# A helical minibinder against a phage tail protein

The starting design, a 68-residue minibinder, laid two helices across the strands and loops of its target, a phage tail protein. All structures and binding changes described here were computed, not observed experimentally.

Target sequence: MIEINGTQHEQFVWVDEFNYQAIAEQSERALNGAPHIEKTAIHVGRPITLQSQLESATIYKALFAHATSTLTDFTITIRGTVYQVMWDHSQQPVTGTPIAMYSDAEPEHFQDVTLKLKTV

Starting design: GLSDDEQIEIVVAMFRALNREYIAAMEAGESDEELAEFQARFNALKRELDRLHDQRYRRRRAEKLLNQ

Predicted starting complex, target first:
């Protein structure tokens, strides 16, 4: 169960929850020419990618509109834990593939809906 | 017979039920192999939903042409 913008979403999964290391590495050369490797903990900017297999157009459009209008941080809840996040506008923060697309009718469902957020 | 809308509702309900089953399997710690088997089932429902939407669209368009 995931809460976004006051709405409970039963069909989203956090697909990159266990694929993130919060350590930055950089290297530089010491005065003697040897590489100097530094590692720094990263405390913000953790990606949160949520995916759903199928969503109604109503839900998809609401998420798309929220991402378009919300340029500051907000909260989401994942399994009872609250995260402070922003939409990741360096990418397409809300994407999905319409099921059956026609020039004279709007799709009613979207498959493979992906939400891209980052912690702040 | 079921109407096109009723057939679509049934497949959407099957899709939501399958997704609940998939999420429950992940929370129960089922293996990657077991979880991967869900994808074929999802793909079958996506294909059926696409077919039903196309069927309804074609019928609505034919209906419009007859009413001109």
């Amino acid at each position: 169960m995931i809460e976004i913008n006051g709405t409970q979403h039963e069909q989203f999964v956090w697909v990159d929850e266990f694929n993130y290391q919060a350590i930055a590495e950089q290297s530089e050369r010491a005065l003697n020419g040897a590489p100097h490797i530094e590692k720094t903990a990263i405390h913000v900017g953790r990606p949160i990618t949520l995916q759903s297999q199928l969503e109604s157009a109503t839900i998809y459009k609401a998420l798309f509109a929220h991402a378009t209008s919300t340029l500051t941080d907000f909260t989401i809840t994942i399994r009872g834990t609250v995260y402070q996040v922003m939409w990741d506008h360096s990418q397409q923060p809300v994407t999905g593939t319409p099921i059956a697309m026609y020039s004279d009718a709007e799709p009613e469902h979207f498959q493979d809906v992906t939400l891209k957020l980052k912690t702040v | 017979g079921l109407s096109d809308d009723e057939q679509i509702e049934i497949v959407v309900a099957m899709f939501r039920a399958l997704n609940r089953e998939y999420i429950a399997a992940m929370e129960a710690g089922e293996s990657d192999e077991e979880l991967a088997e869900f994808q074929a089932r999802f793909n079958a429902l996506k294909r059926e939903l696409d077919r039903l939407h196309d069927q309804r669209y074609r019928r609505r368009r034919a209906e419009k042409l007859l009413n001109q």

On helix 1, Phe15 rested against target Gln53 and Leu54, while Arg16, Asn19, Ile23 and Met26 followed the target loop carrying Gln11 and Val13. On helix 2, Lys46 paired with target Asp112, Leu49 covered target Leu54 and Ile99, and His53, Asp54, Arg56 and Tyr57 met the target loop from Ile99 to Glu108. Each trial was built on, and compared with, the best design so far, called the reference.

## Helix 1 and the Gln11 loop

In trial 1, R16Y+E34Q+R56K+E63R was predicted to be neutral for affinity. Tyr16 added contact with target Leu54, Lys56 preserved the salt bridge to target Glu108, and binder positions 34 and 63 had no lasting contacts. The start remained the reference.

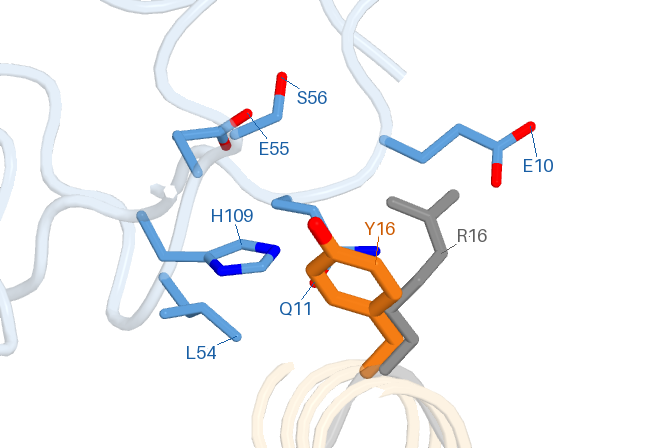
R16Y near target Gln11 and Leu54, with the old side chain gray, the new one orange and target residues blue. Only one of the repeated predictions is pictured each time, with dashes for its possible hydrogen bonds; only those that persist from model to model count as bonds in the text.

Trial 2 looked at M26F, and the predicted call was better binding. Methionine had touched target Val13, whereas phenylalanine reached Val15 too, probably covering this hydrophobic patch more fully. Binder Glu27 also gained a salt bridge to target Arg79. M26F was carried forward.

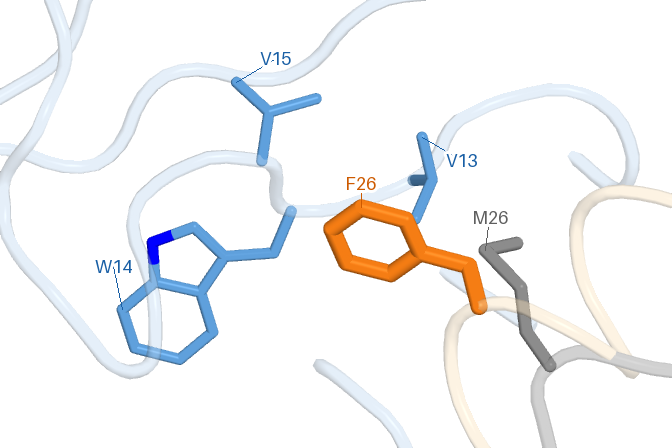
M26F beside target Val13, Trp14 and Val15.

With F15K swapped in for trial 3, modelled binding matched the reference. Lysine still lay against target Gln53 and Leu54, its methylenes perhaps standing in for the ring, and it hydrogen-bonded to target Gln111. Phe15 stayed.

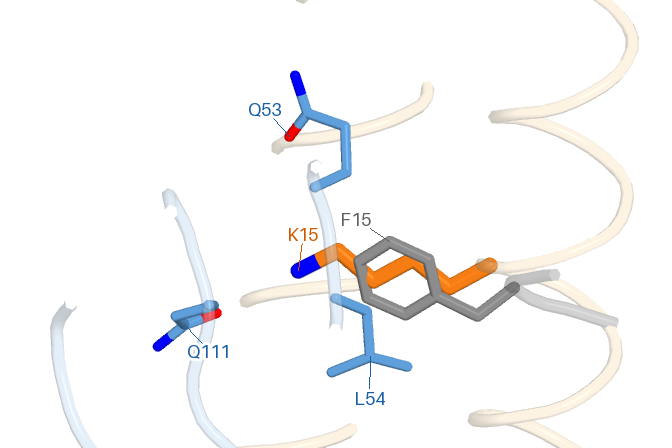
F15K beside target Gln53, Leu54 and Gln111.

## Helix 2 and the interface rim

Trial 4, Y22F+E27Q+K46L+Y57E, gave a large loss in predicted affinity. The variant could not be placed reliably, so its contacts are unknown. Plausible causes were removing the charges that paired with target Arg79 and Asp112, and putting a glutamate near target Asp104.

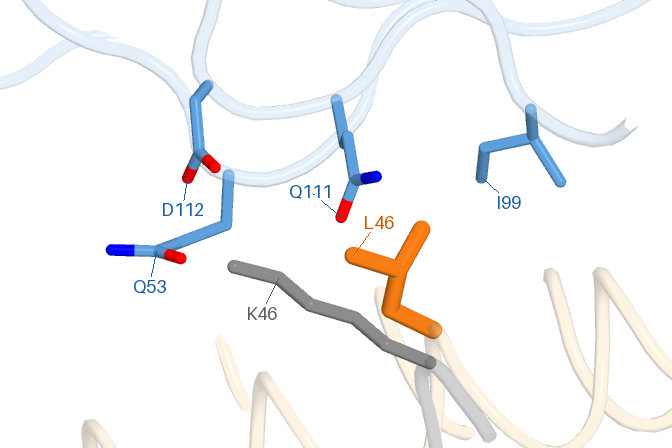
K46L laid onto the earlier design's pose, near target Gln53, Gln111 and Asp112.

The short version for trial 5, D50K+R61K, was much better predicted binding. Lys61 formed a salt bridge to target Asp104, and binder His53 gained hydrogen bonds to target Tyr102 and His109. Position 50 only grazed target Ile99 and Ala100 either way, though reversing its charge may have suited this acidic target. Both substitutions entered the reference.

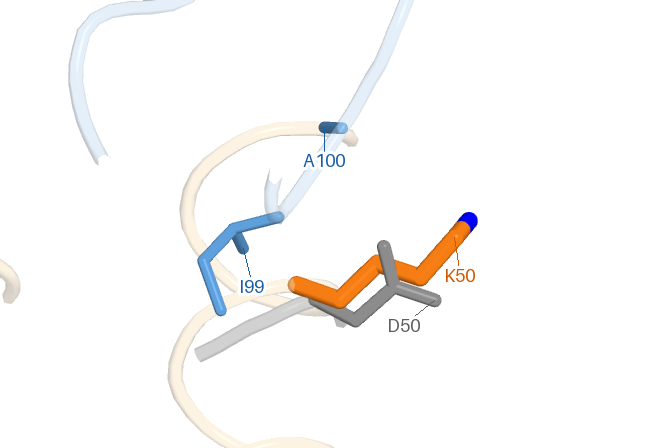
D50K near target Ile99 and Ala100.

After F42L in trial 6, the binder showed a gain in computed affinity. Leucine made less contact with target Gln53 than phenylalanine had, but binder Gln39 now hydrogen-bonded to that residue, and binder Arg20 paired with target Glu10. The smaller side chain may have let polar neighbours settle. Leu42 was kept.

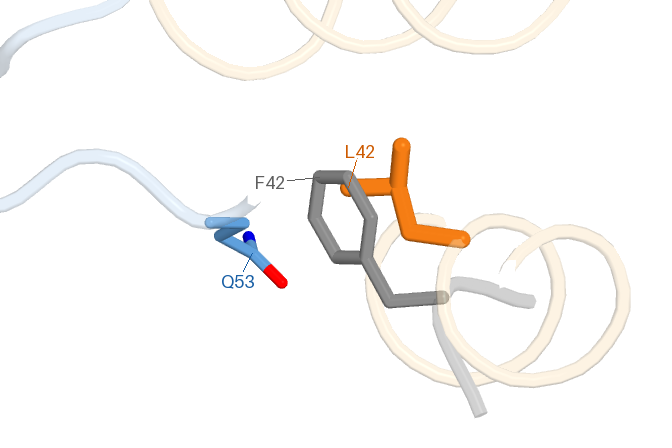
F42L beside target Gln53.

The F26R substitution in trial 7 was neutral for predicted affinity. Arginine leaned on target Val13 as the ring had, suggesting that aromaticity was not essential here. Binder Lys46 lost its contacts with target Gln53 without evident cost. Phe26 stayed.

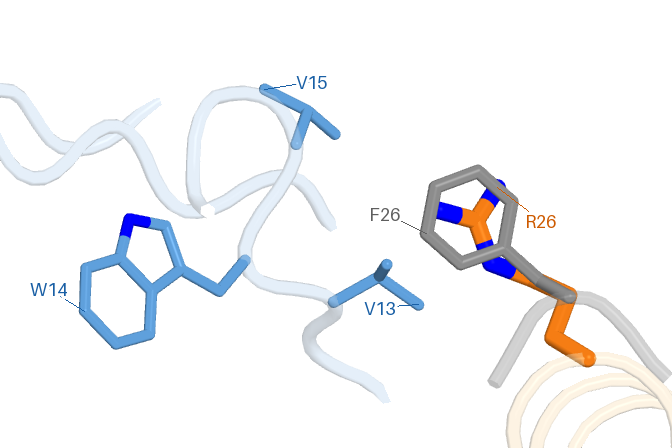
F26R beside target Val13, Trp14 and Val15.

Trial 8 looked at the reversion K61R, and the predicted call was no change. The salt bridge to target Asp104 disappeared, which implied that D50K had supplied most of the gain in trial 5. The reference retained Lys61.

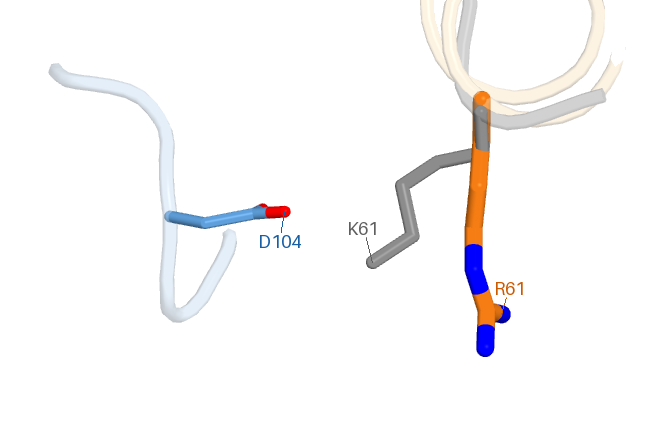
K61R near target Asp104.

## Around target Leu54 and His109

With I8W+F15N+R16G+Y22Q swapped in for trial 9, the design was predicted to bind far more weakly. Trp8 reached target Glu108 and His109, and Gln22 bonded to target Gln53. However, Asn15 lost the packing against target Gln53, and Gly16 all but let go of target Gln11. Shrinking two adjacent interface residues, one to helix-destabilizing glycine, probably outweighed the additions.

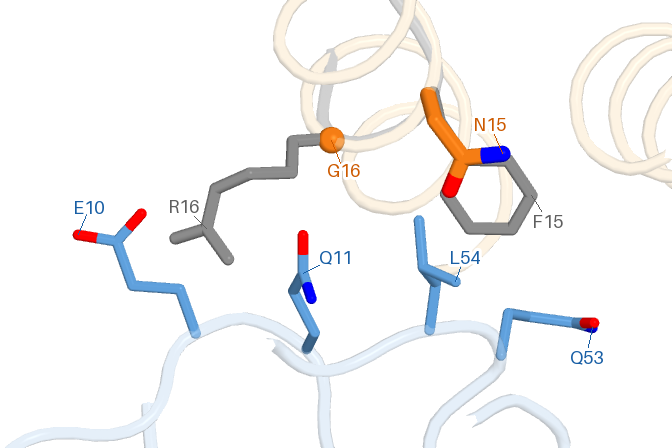
F15N and R16G near target Gln11, Gln53 and Leu54.

Trial 10, H53Y, gave parity in predicted affinity. Tyrosine preserved the hydrogen bonds to target Tyr102 and His109 and the contact with target Glu108. It also reached target Ile99, to no apparent benefit, and was not adopted.

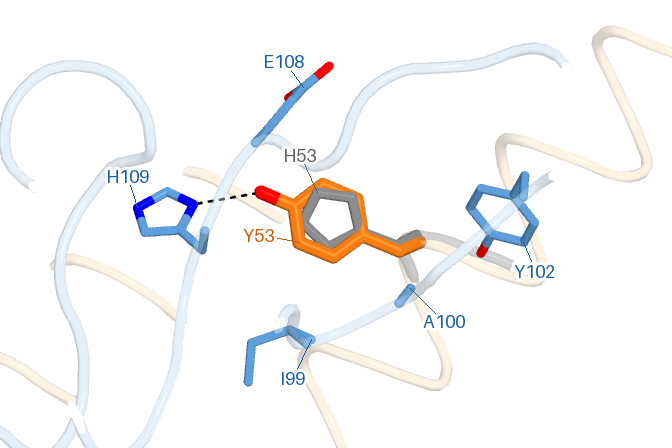
H53Y among target Ile99, Tyr102, Glu108 and His109.

For trial 11, F15Y+N19Q+E27Q+K50Y, the expectation was much worse binding. Tyr15 and Tyr50 added contacts, but Gln19 held only one of asparagine's two hydrogen bonds to target Gln11, and Gln27 gave up the salt bridge to target Arg79. Losing the positive charge at binder position 50 may also have hurt, though these effects could not be separated.

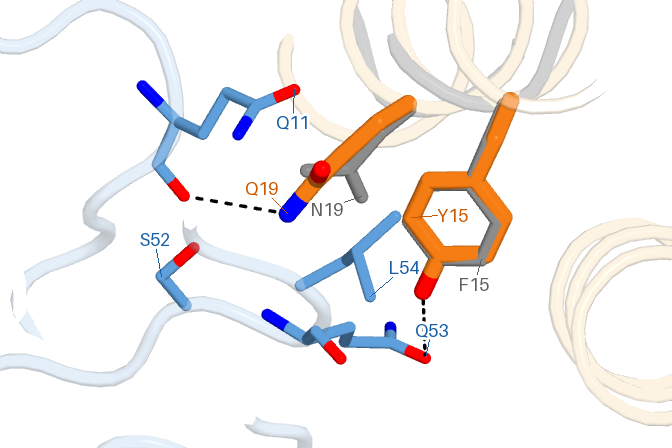
N19Q and F15Y near target Gln11, Gln53 and Leu54.

After F15I+N43D+K46Y+H53Y in trial 12, computed affinity fell. Ile15 no longer reached target Gln53, Tyr46 bonded to that residue but lost the salt bridge to target Asp112, and Asp43 added negative charge without a steady partner. Since H53Y alone had been neutral, the other three were the likelier causes.

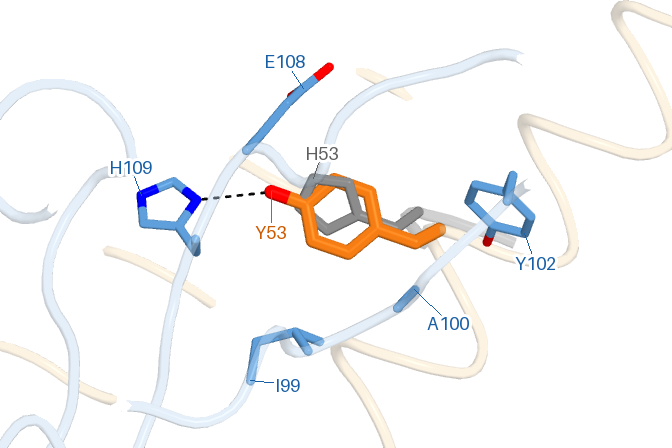
H53Y with target Ile99, Ala100, Tyr102 and His109.

## The loops bearing target Glu10 and Asp104

The I23A substitution in trial 13 reduced predicted affinity. Isoleucine had nestled against target Gln11 and Val13, whereas alanine scarcely reached the loop, and binder Arg16 lost its backbone hydrogen bond to target Gln11. A methyl group seemed too small to fill this space.

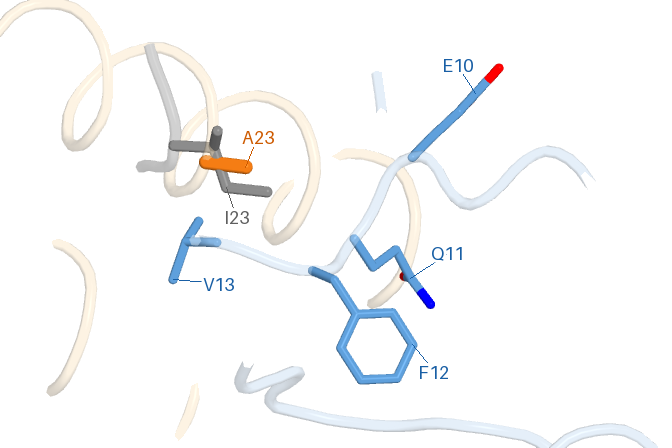
I23A beside target Glu10, Gln11 and Val13.

Trial 14 looked at R20L, and the prediction was unchanged binding. Leucine replaced the salt bridge to target Glu10 with simple packing, so that charge pair was probably worth little. Arg20 stayed.

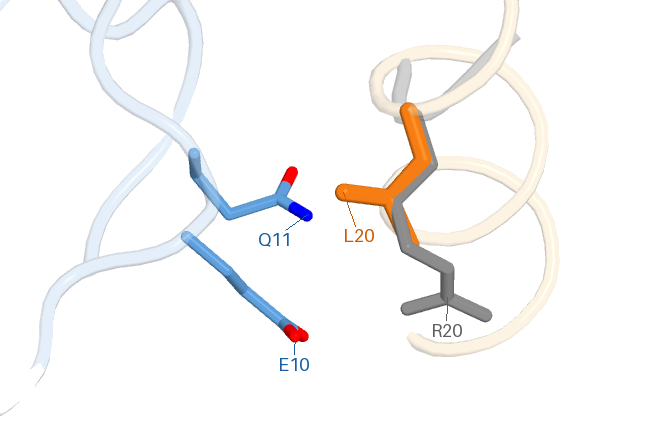
R20L near target Glu10 and Gln11.

With Y57V swapped in for trial 15, the design was modelled as a weaker binder. Valine still touched target Tyr102 but lost tyrosine's packing and hydrogen bond with target Asp104, which also parted from binder Lys61. Both reach and the hydroxyl may have mattered, as may valine's poorer fit to a helix.

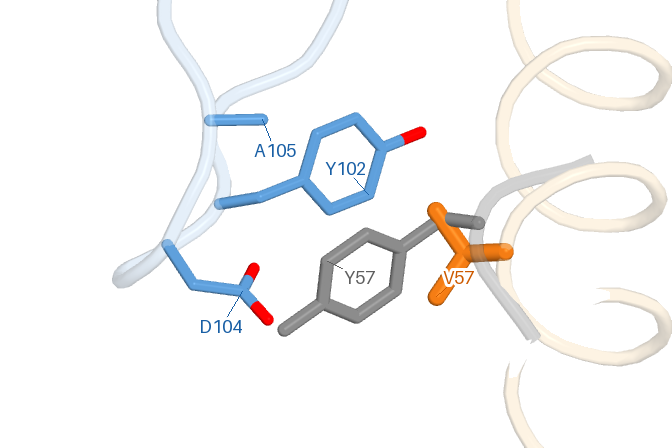
Y57V beside target Tyr102, Asp104 and Ala105.

## Around target Gln53 and Ile99

Trial 16, R16Y+K46R+H53Y+K61R, gave a gain in predicted affinity. Tyr16 added contact with target Leu54, Arg46 held target Asp112 while bonding to the backbone of target Gln53, and both Arg46 and Tyr53 reached target Ile99. Arg61 released target Asp104. The other three substitutions had appeared in neutral trials, making K46R a plausible contributor, but it was never tested alone. All four were carried forward.

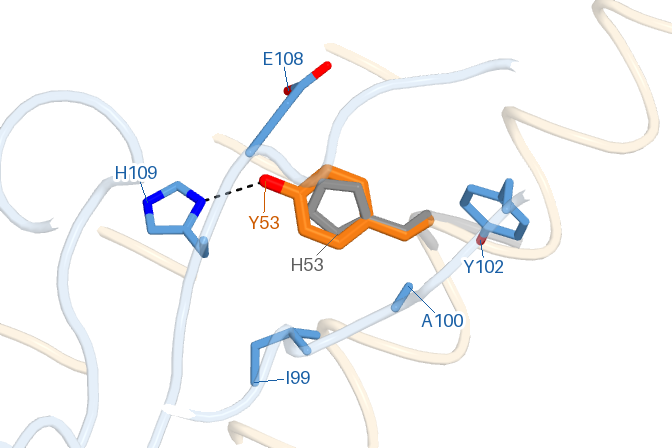
H53Y near target Ile99, Tyr102, Glu108 and His109.

For trial 17, Y53I, the short version was no predicted change. Isoleucine gave up the hydrogen bonds to target Tyr102 and His109 and only brushed the surface, while binder Arg46 gained a bond to target Gln111. The contacts did not readily explain this tolerance. Tyr53 stayed.

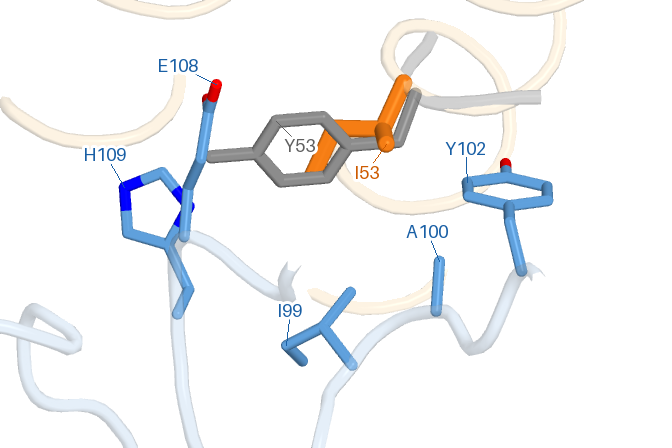
Y53I among target Ile99, Ala100, Tyr102 and His109.

After Q39N in trial 18, computed affinity was level with the reference. The shorter amide still hydrogen-bonded to target Gln53, so either length apparently served. Gln39 stayed.

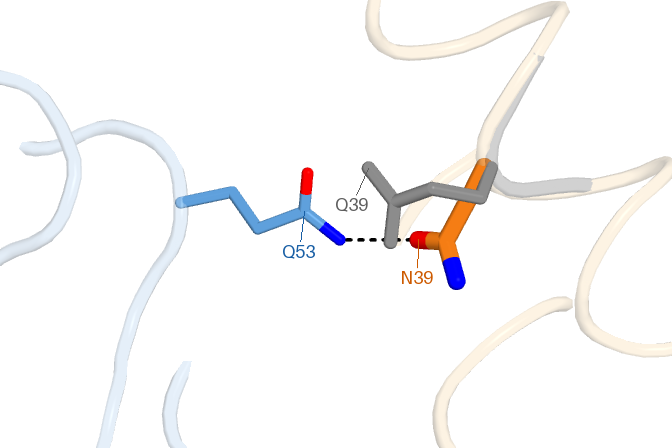
Q39N beside target Gln53.

## The interface as a whole

The best design was that of trial 16, predicted to bind far better than the start and with a confidently modelled interface. It carried R16Y+M26F+F42L+K46R+D50K+H53Y, position 61 having returned to arginine.

Final design: GLSDDEQIEIVVAMFYALNREYIAAFEAGESDEELAEFQARLNALRRELKRLYDQRYRRRRAEKLLNQ

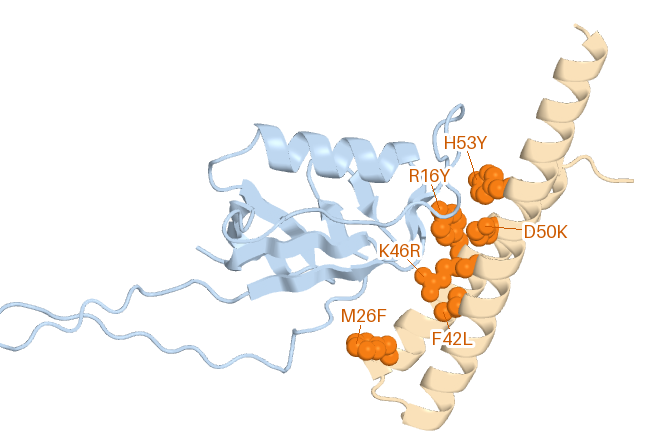
The final complex, with the target pale blue, the binder pale orange and side chains differing from the start as orange spheres.

On helix 1, the predictions favored a substantial hydrophobic residue at position 23 and a large side chain at 26 over target Val13, where phenylalanine beat methionine and arginine matched phenylalanine. Position 15 accepted phenylalanine or lysine against target Gln53 and Leu54. Asn19 and Glu27 supplied polar links to target Gln11 and Arg79, though neither was tested alone.

On helix 2, they favored leucine over phenylalanine at 42, tyrosine at 57 against target Tyr102 and Asp104, and, on less direct evidence, positive charge at 50 and at 46 opposite target Asp112. Leu49 covered target Leu54 and Ile99 but was never varied. Binder positions 20, 39, 53 and 61 tolerated the alternatives tried.

The predictions argued most directly against shrinking binder Ile23 or Tyr57. The combined substitutions also cautioned against small residues at 15 and 16, removing the charges at 27 and 46, and adding acidic side chains to helix 2.